# Editing a minibinder against a Leclercia VOC family protein

The surface that the binder covered was built mostly from two helical stretches of the target, a VOC family protein from Leclercia, together with nearby loops and a little of one strand. It mixed hydrophobic side chains with charged and polar ones. The binder, 81 residues long, met it with two helices and an N-terminal loop.

Target sequence: MKKTDCHGCAFRIESQTVPQAHVSLGGVRAGESSFLKENKMMAVTTGVQHIGLAVSKLEESAAFFTRILGWEEVKRREDYPAIFVRDNALTITLWKTQTDDPVEFNRKTNVGLHHLALRVENKADLFQLLEVLKANQIEIEFEPTVIREGPSMHMMCYDPSGIRIEFYYPGQG

Starting binder sequence: QEEAEAETPEQLSAHLRFLMNRVRNATSLATRKRLMKQMKRFKKRLKEAGNEELLEQLEEVMEELEEMMESQESSSSSSSQ

Every structure and binding effect described here was predicted by computation, not measured. Each candidate was made from the reference, meaning the best design so far, and compared with it. Edited positions always belong to the binder.

## The two helices and the N-terminal loop

Carrying methionine in place of Ala4 and histidine in place of Phe18, the first candidate was predicted to attach far less firmly. Ala4, in the loop, had no steady contact, whereas Phe18 on helix 1 rested against the target's Gln128, Leu129 and Val132. The candidate could not be placed reliably. Polar histidine may have suited that largely hydrophobic patch poorly, though the two edits were not separated.

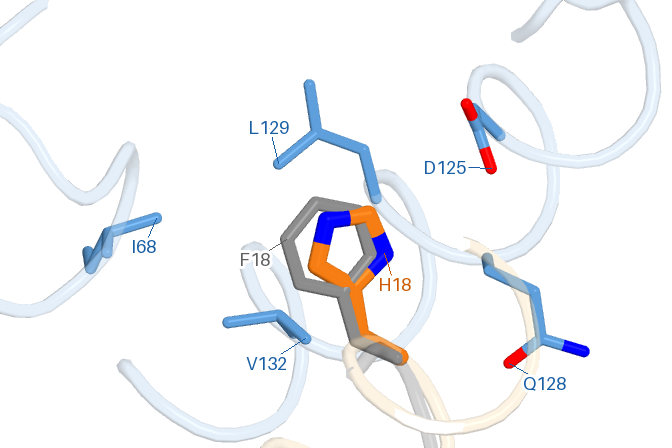
Histidine in place of Phe18 near the target's Gln128, Leu129 and Val132, with the old side chain gray, the new one orange and target residues blue. The close-ups each come from a single predicted structure, whose polar contacts are dashed; the discussion ignores those that don't recur across predictions.

With methionine in place of Arg45, the binder was expected to bind much worse. From helix 2, Arg45 had lain against the target's Arg67 and hydrogen-bonded to its backbone, despite their like charges. No dependable pose emerged for methionine. Its side chain can pack but cannot donate a hydrogen bond, so that bond may have outweighed the repulsion.

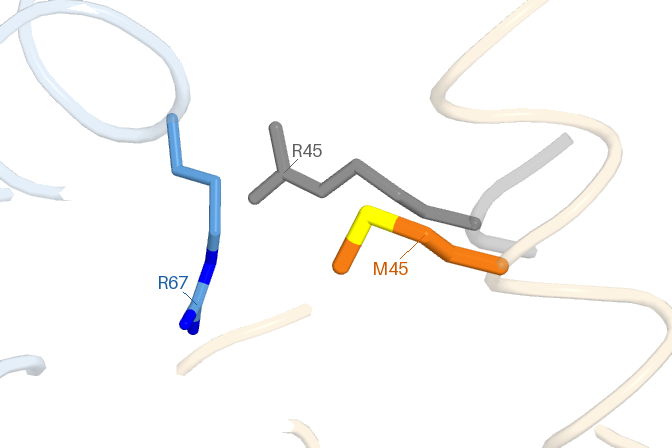
Methionine in place of Arg45, beside the target's Arg67.

The variant with alanine in place of Glu3 roughly kept its predicted affinity. Glu3 had no steady partner, and alanine only brushed the target's Glu59, so little changed at the interface. The starting design remained the reference.

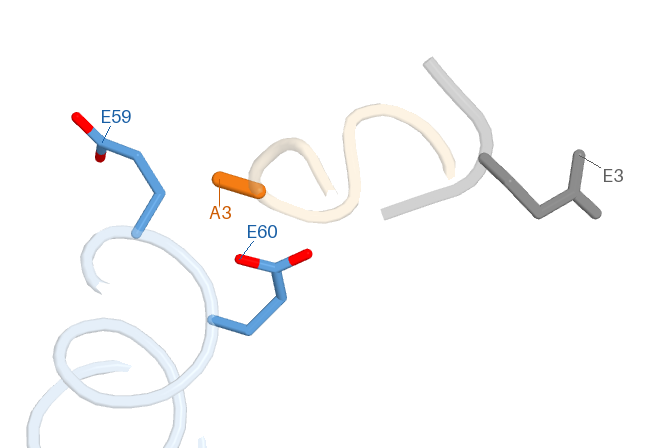
Alanine in place of Glu3, with the target's Glu59 and Glu60.

Carrying lysine in place of Asn21 and tryptophan in place of Arg34, the binder was modelled as attaching far more weakly. Asn21 on helix 1 had hydrogen-bonded to the target's Asp125 and touched Gln128, while Arg34 on helix 2 leaned on the target's Asn88. The new pose was uncertain. A longer side chain at the first site or a bulky ring at the second could have spoiled the fit.

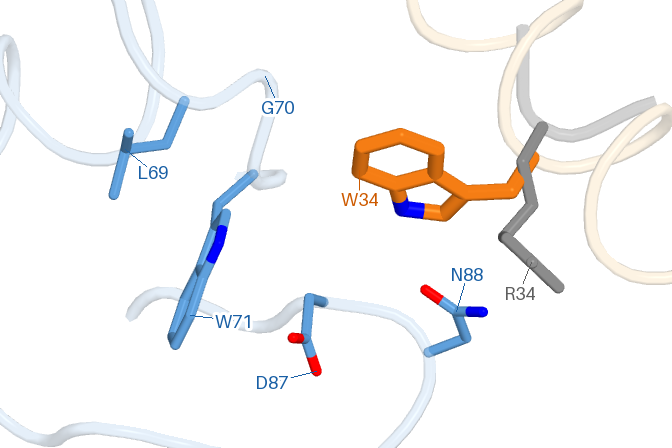
Tryptophan in place of Arg34, near the target's Gly70, Asp87 and Asn88.

With tyrosine in place of Glu10 and aspartate in place of Phe18, predicted binding fell sharply. Glu10 on helix 1 had only grazed the target's Ala135, and the candidate found no convincing position. Burying a negative charge against the target's Leu129 and Val132 would be costly, which made aspartate the likelier cause without clearing tyrosine.

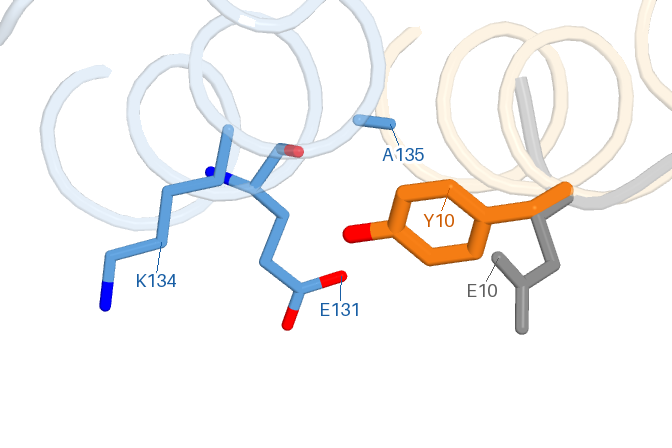
Tyrosine in place of Glu10, near the target's Glu131, Lys134 and Ala135.

The variant with serine in place of Gln1 had about the same computed affinity. Glutamine had made no lasting contact, and serine just reached the target's Glu59 and Arg67. The binder's His15 also gained a hydrogen bond to the backbone of Arg67, but this brought no clear benefit and the edit was not kept.

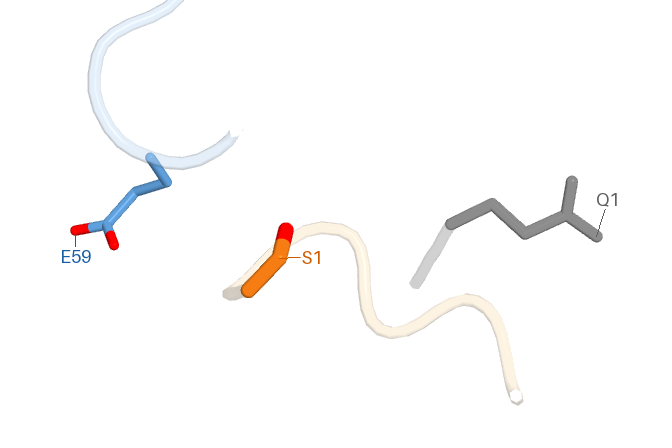
Serine in place of Gln1, with the target's Glu59.

## Around the target's Arg67 and along the helices

Carrying glutamine in place of Arg45, the binder was predicted to hold on far less firmly, and its placement became unreliable. Glutamine can donate hydrogen bonds, yet it fared poorly, as methionine had. Reaching the backbone of the target's Arg67 therefore seemed to require arginine's length or its broad guanidinium group.

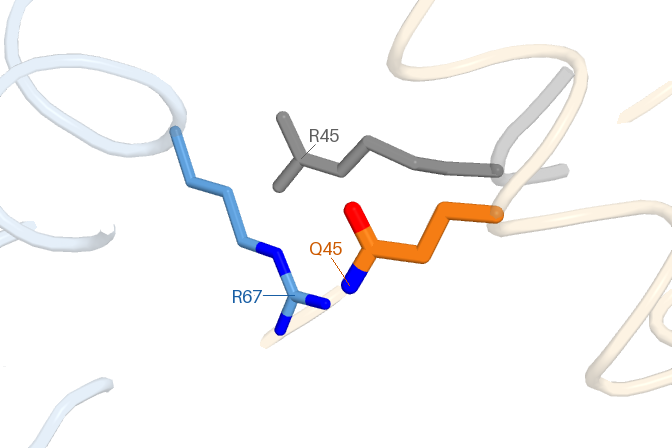
Glutamine in place of Arg45, beside the target's Arg67.

With threonine in place of Gln11 and tyrosine in place of Phe18, the binder was expected to bind worse. Gln11 on helix 1 had nestled against the target's Ala135 and Asn136, hydrogen-bonding to the backbone of the former and also to the latter. No trustworthy pose showed what replaced these contacts. Threonine may have been too short to keep them, or tyrosine's hydroxyl may have crowded the patch around the target's Leu129.

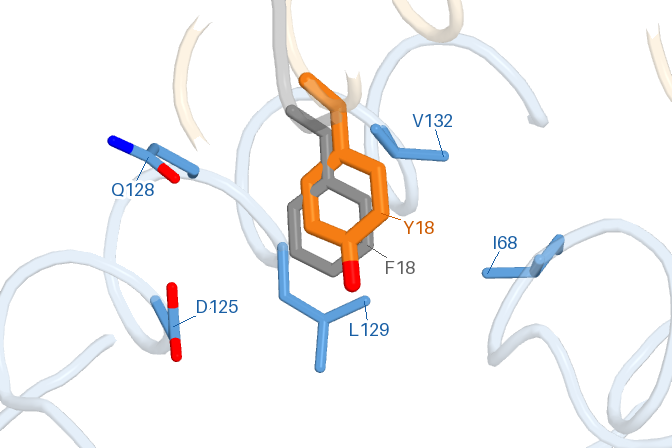
Tyrosine in place of Phe18, among the target's Ile68, Asp125, Gln128, Leu129 and Val132.

The variant with glutamine in place of Glu7 and methionine in place of Gln38 lost much of its predicted affinity. Glu7, in the loop, had formed a salt bridge with the target's Arg67, and Gln38 on helix 2 had rested on the target's Gly70. Neutral glutamine cannot form a salt bridge, but with two edits and no settled pose the loss could not be assigned to either.

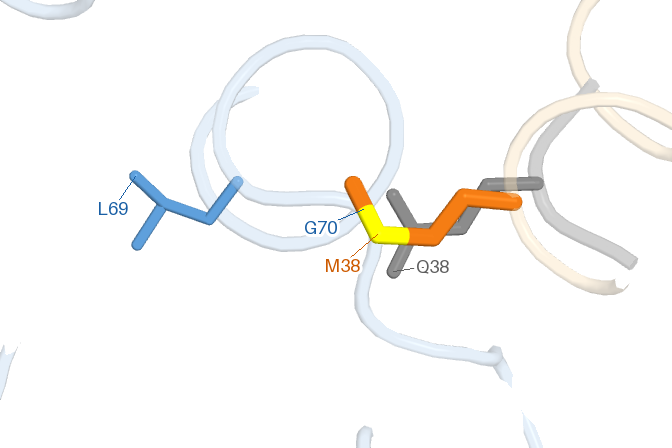
Methionine in place of Gln38, near the target's Leu69 and Gly70.

Carrying lysine in place of Arg34 and glutamate in place of Arg45, the binder was computed to attach far less firmly, with no well-defined pose. Lysine retained the positive charge beside the target's Asn88. Glutamate might have been expected to attract the target's Arg67, but it cannot donate the backbone hydrogen bond that Arg45 made. The result agreed with the other edits at position 45, although lysine may have contributed.

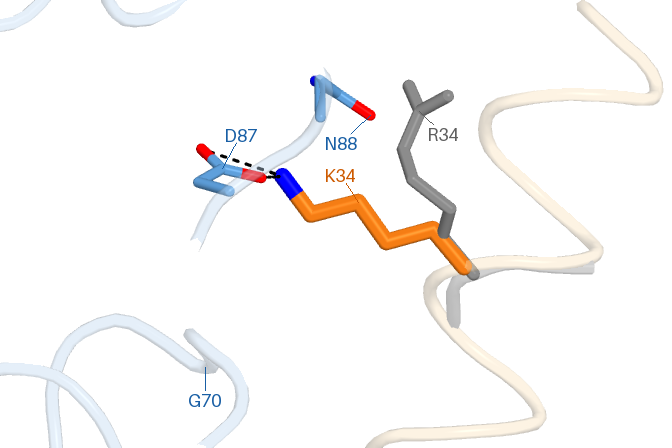
Lysine in place of Arg34, near the target's Gly70, Asp87 and Asn88.

With phenylalanine in place of Glu10 and tryptophan in place of Asn25, modelled binding was much worse. Both helix 1 residues had sat at the rim, Glu10 skimming the target's Ala135 and Asn25 its Asn122, Ala124 and Asp125. The candidate had no reliable placement. Such light contacts did not explain so large a loss, though big rings may have fitted these edges badly.

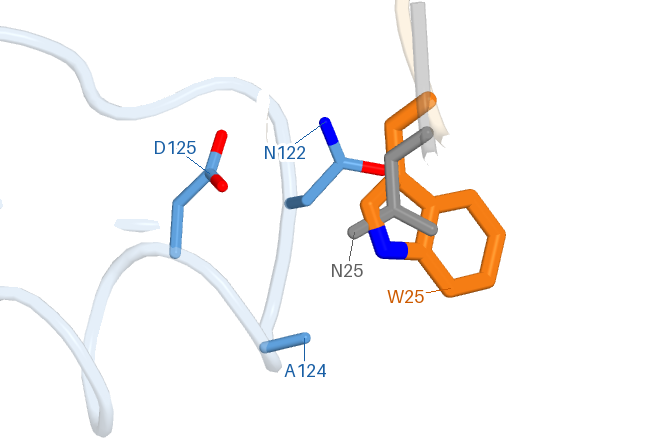
Tryptophan in place of Asn25, near the target's Asn122, Ala124 and Asp125.

The variant with only glutamine in place of Glu7 lost predicted affinity, and its pose was again in doubt. Glutamine has nearly the shape of glutamate without the charge, so the salt bridge to the target's Arg67 probably mattered. The drop was smaller than when methionine at position 38 accompanied it, suggesting that methionine had added a cost.

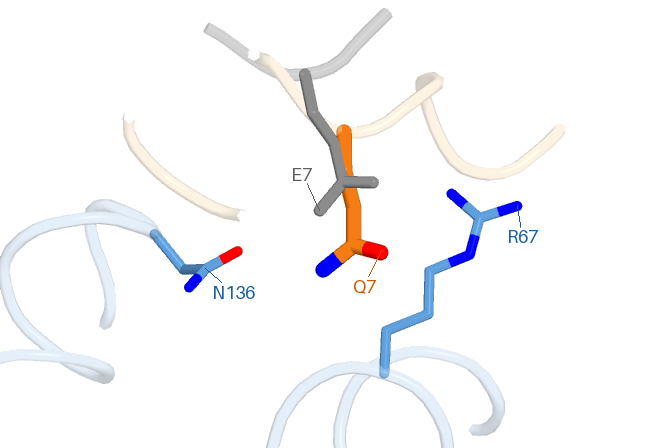
Glutamine in place of Glu7, with the target's Arg67 and Asn136.

## The loop tip and the inner faces of the helices

Carrying leucine in place of Glu2 and alanine in place of Glu3, the binder was predicted to attach more firmly, and it became the reference. Neither loop position held a steady contact before or after, so contacts did not explain the gain. Alanine alone had been neutral, which pointed to leucine or the combination. Shedding two negative charges near the target's Glu59 and Glu60 may have helped.

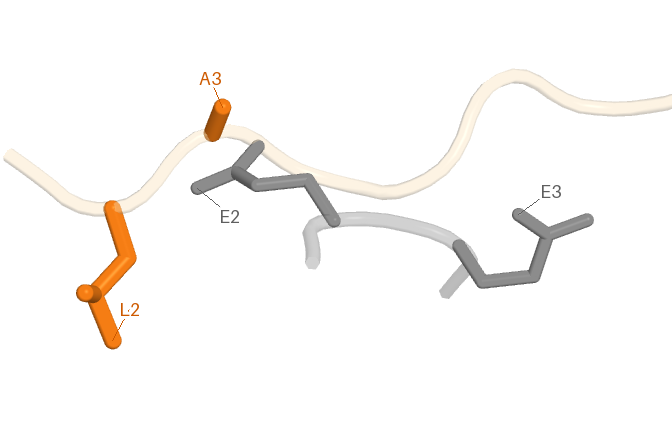
Leucine in place of Glu2 and alanine in place of Glu3, with no target residue close enough to be drawn.

With leucine in place of Phe18, the binder was expected to bind far better, and this edit was carried forward too. Leucine kept the contacts with the target's Gln128, Leu129 and Val132 and added Asp125. Helix 1 also shifted its grip. The binder's Ala14 formed a backbone hydrogen bond to Gln128, Arg17 came to rest on that same residue, and Asn25 settled against the target's Asn122, while Asn21 lost its hold on Asp125 and Gln128. A smaller side chain that was still hydrophobic may have let the helix seat more closely.

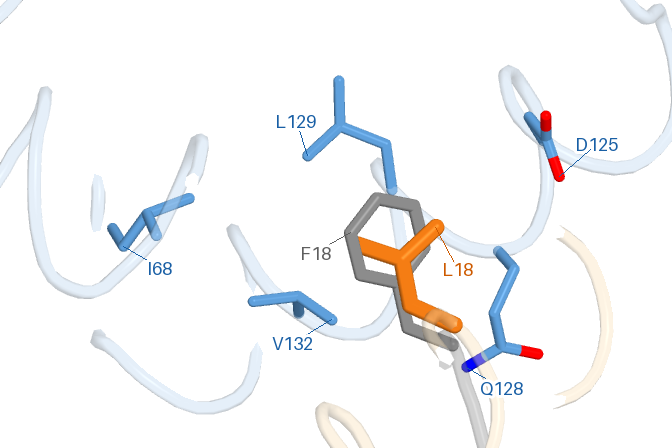
Leucine in place of Phe18, among the target's Ile68, Asp125, Gln128, Leu129 and Val132.

The variant with tyrosine in place of Leu2 and serine in place of Leu18 suffered a large loss of predicted affinity. In the current reference, Leu2 had tucked against the target's Ala63, Phe64, Ile68 and Asn136, with a backbone hydrogen bond to Arg67. The candidate yielded no credible pose. Tyrosine may have overfilled that site, and small, polar serine may have left the patch under Leu18 uncovered.

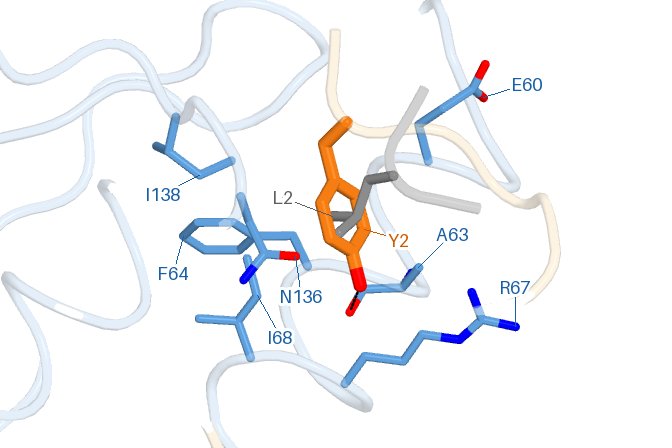
Tyrosine in place of Leu2, near the target's Ala63, Phe64, Arg67, Ile68 and Asn136.

Carrying glutamine in place of Arg45, now on the updated reference, the binder was again predicted to attach far less firmly and could not be positioned with confidence. The gains elsewhere apparently did not make up for arginine's packing and backbone hydrogen bond at the target's Arg67.

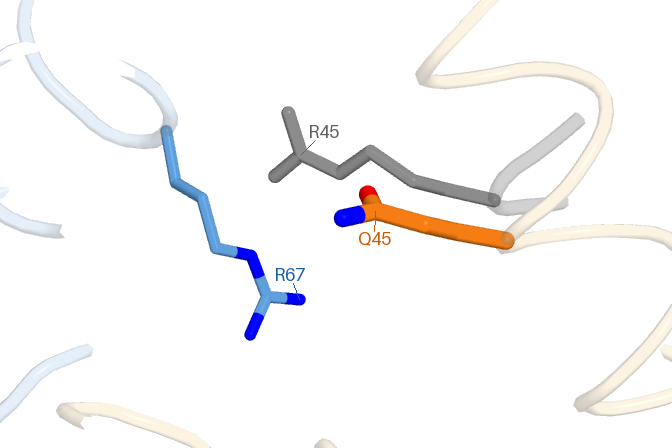
Glutamine in place of Arg45, shown with the target's Arg67.

With glutamine in place of His15 and arginine in place of Lys37, modelled binding improved, and both edits were kept. His15 on helix 1 had simply rested on the target's Ile68, whereas glutamine hydrogen-bonded to that residue's backbone. On helix 2, Lys37 had formed a salt bridge with the target's Glu72, which arginine scarcely reached. The new hydrogen bond was a plausible source of the gain, but neither edit was tried alone.

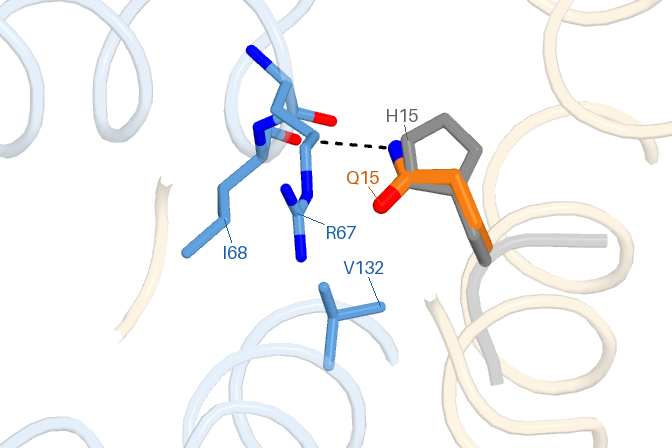
Glutamine in place of His15, near the target's Arg67, Ile68 and Val132.

## The whole interface

The best design combined Leu2, Ala3, Gln15, Leu18 and Arg37. It was predicted to bind far better than the starting design, with a confidently modelled interface.

Final binder sequence: QLAAEAETPEQLSAQLRLLMNRVRNATSLATRKRLMRQMKRFKKRLKEAGNEELLEQLEEVMEELEEMMESQESSSSSSSQ

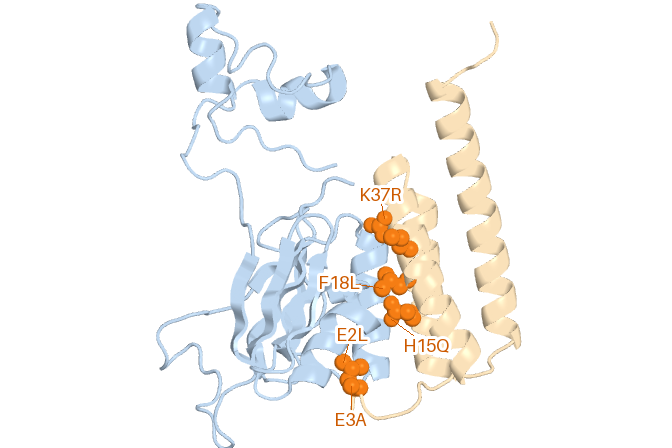
The final complex, with the target pale blue, the binder pale orange and the side chains that differ from the start as orange spheres.

The predictions favored leucine at binder position 18, against the target's Gln128, Leu129 and Val132, and at position 2, against its Ala63, Phe64 and Ile68. They also favored complementing the target's Arg67 in two ways, with glutamate at position 7 for the salt bridge and arginine at position 45 for the backbone hydrogen bond. The best model further used Gln11, Gln15 and the unedited Arg41 to reach target backbone at Ala135, Ile68 and Gly70–Trp71, respectively, though their individual worth was not established.

The clearest changes to avoid were replacing Arg45 and neutralizing Glu7. On the weaker evidence of paired edits, the predictions also disfavored polar or charged side chains at position 18 and aromatic rings at positions 2, 10, 25 and 34.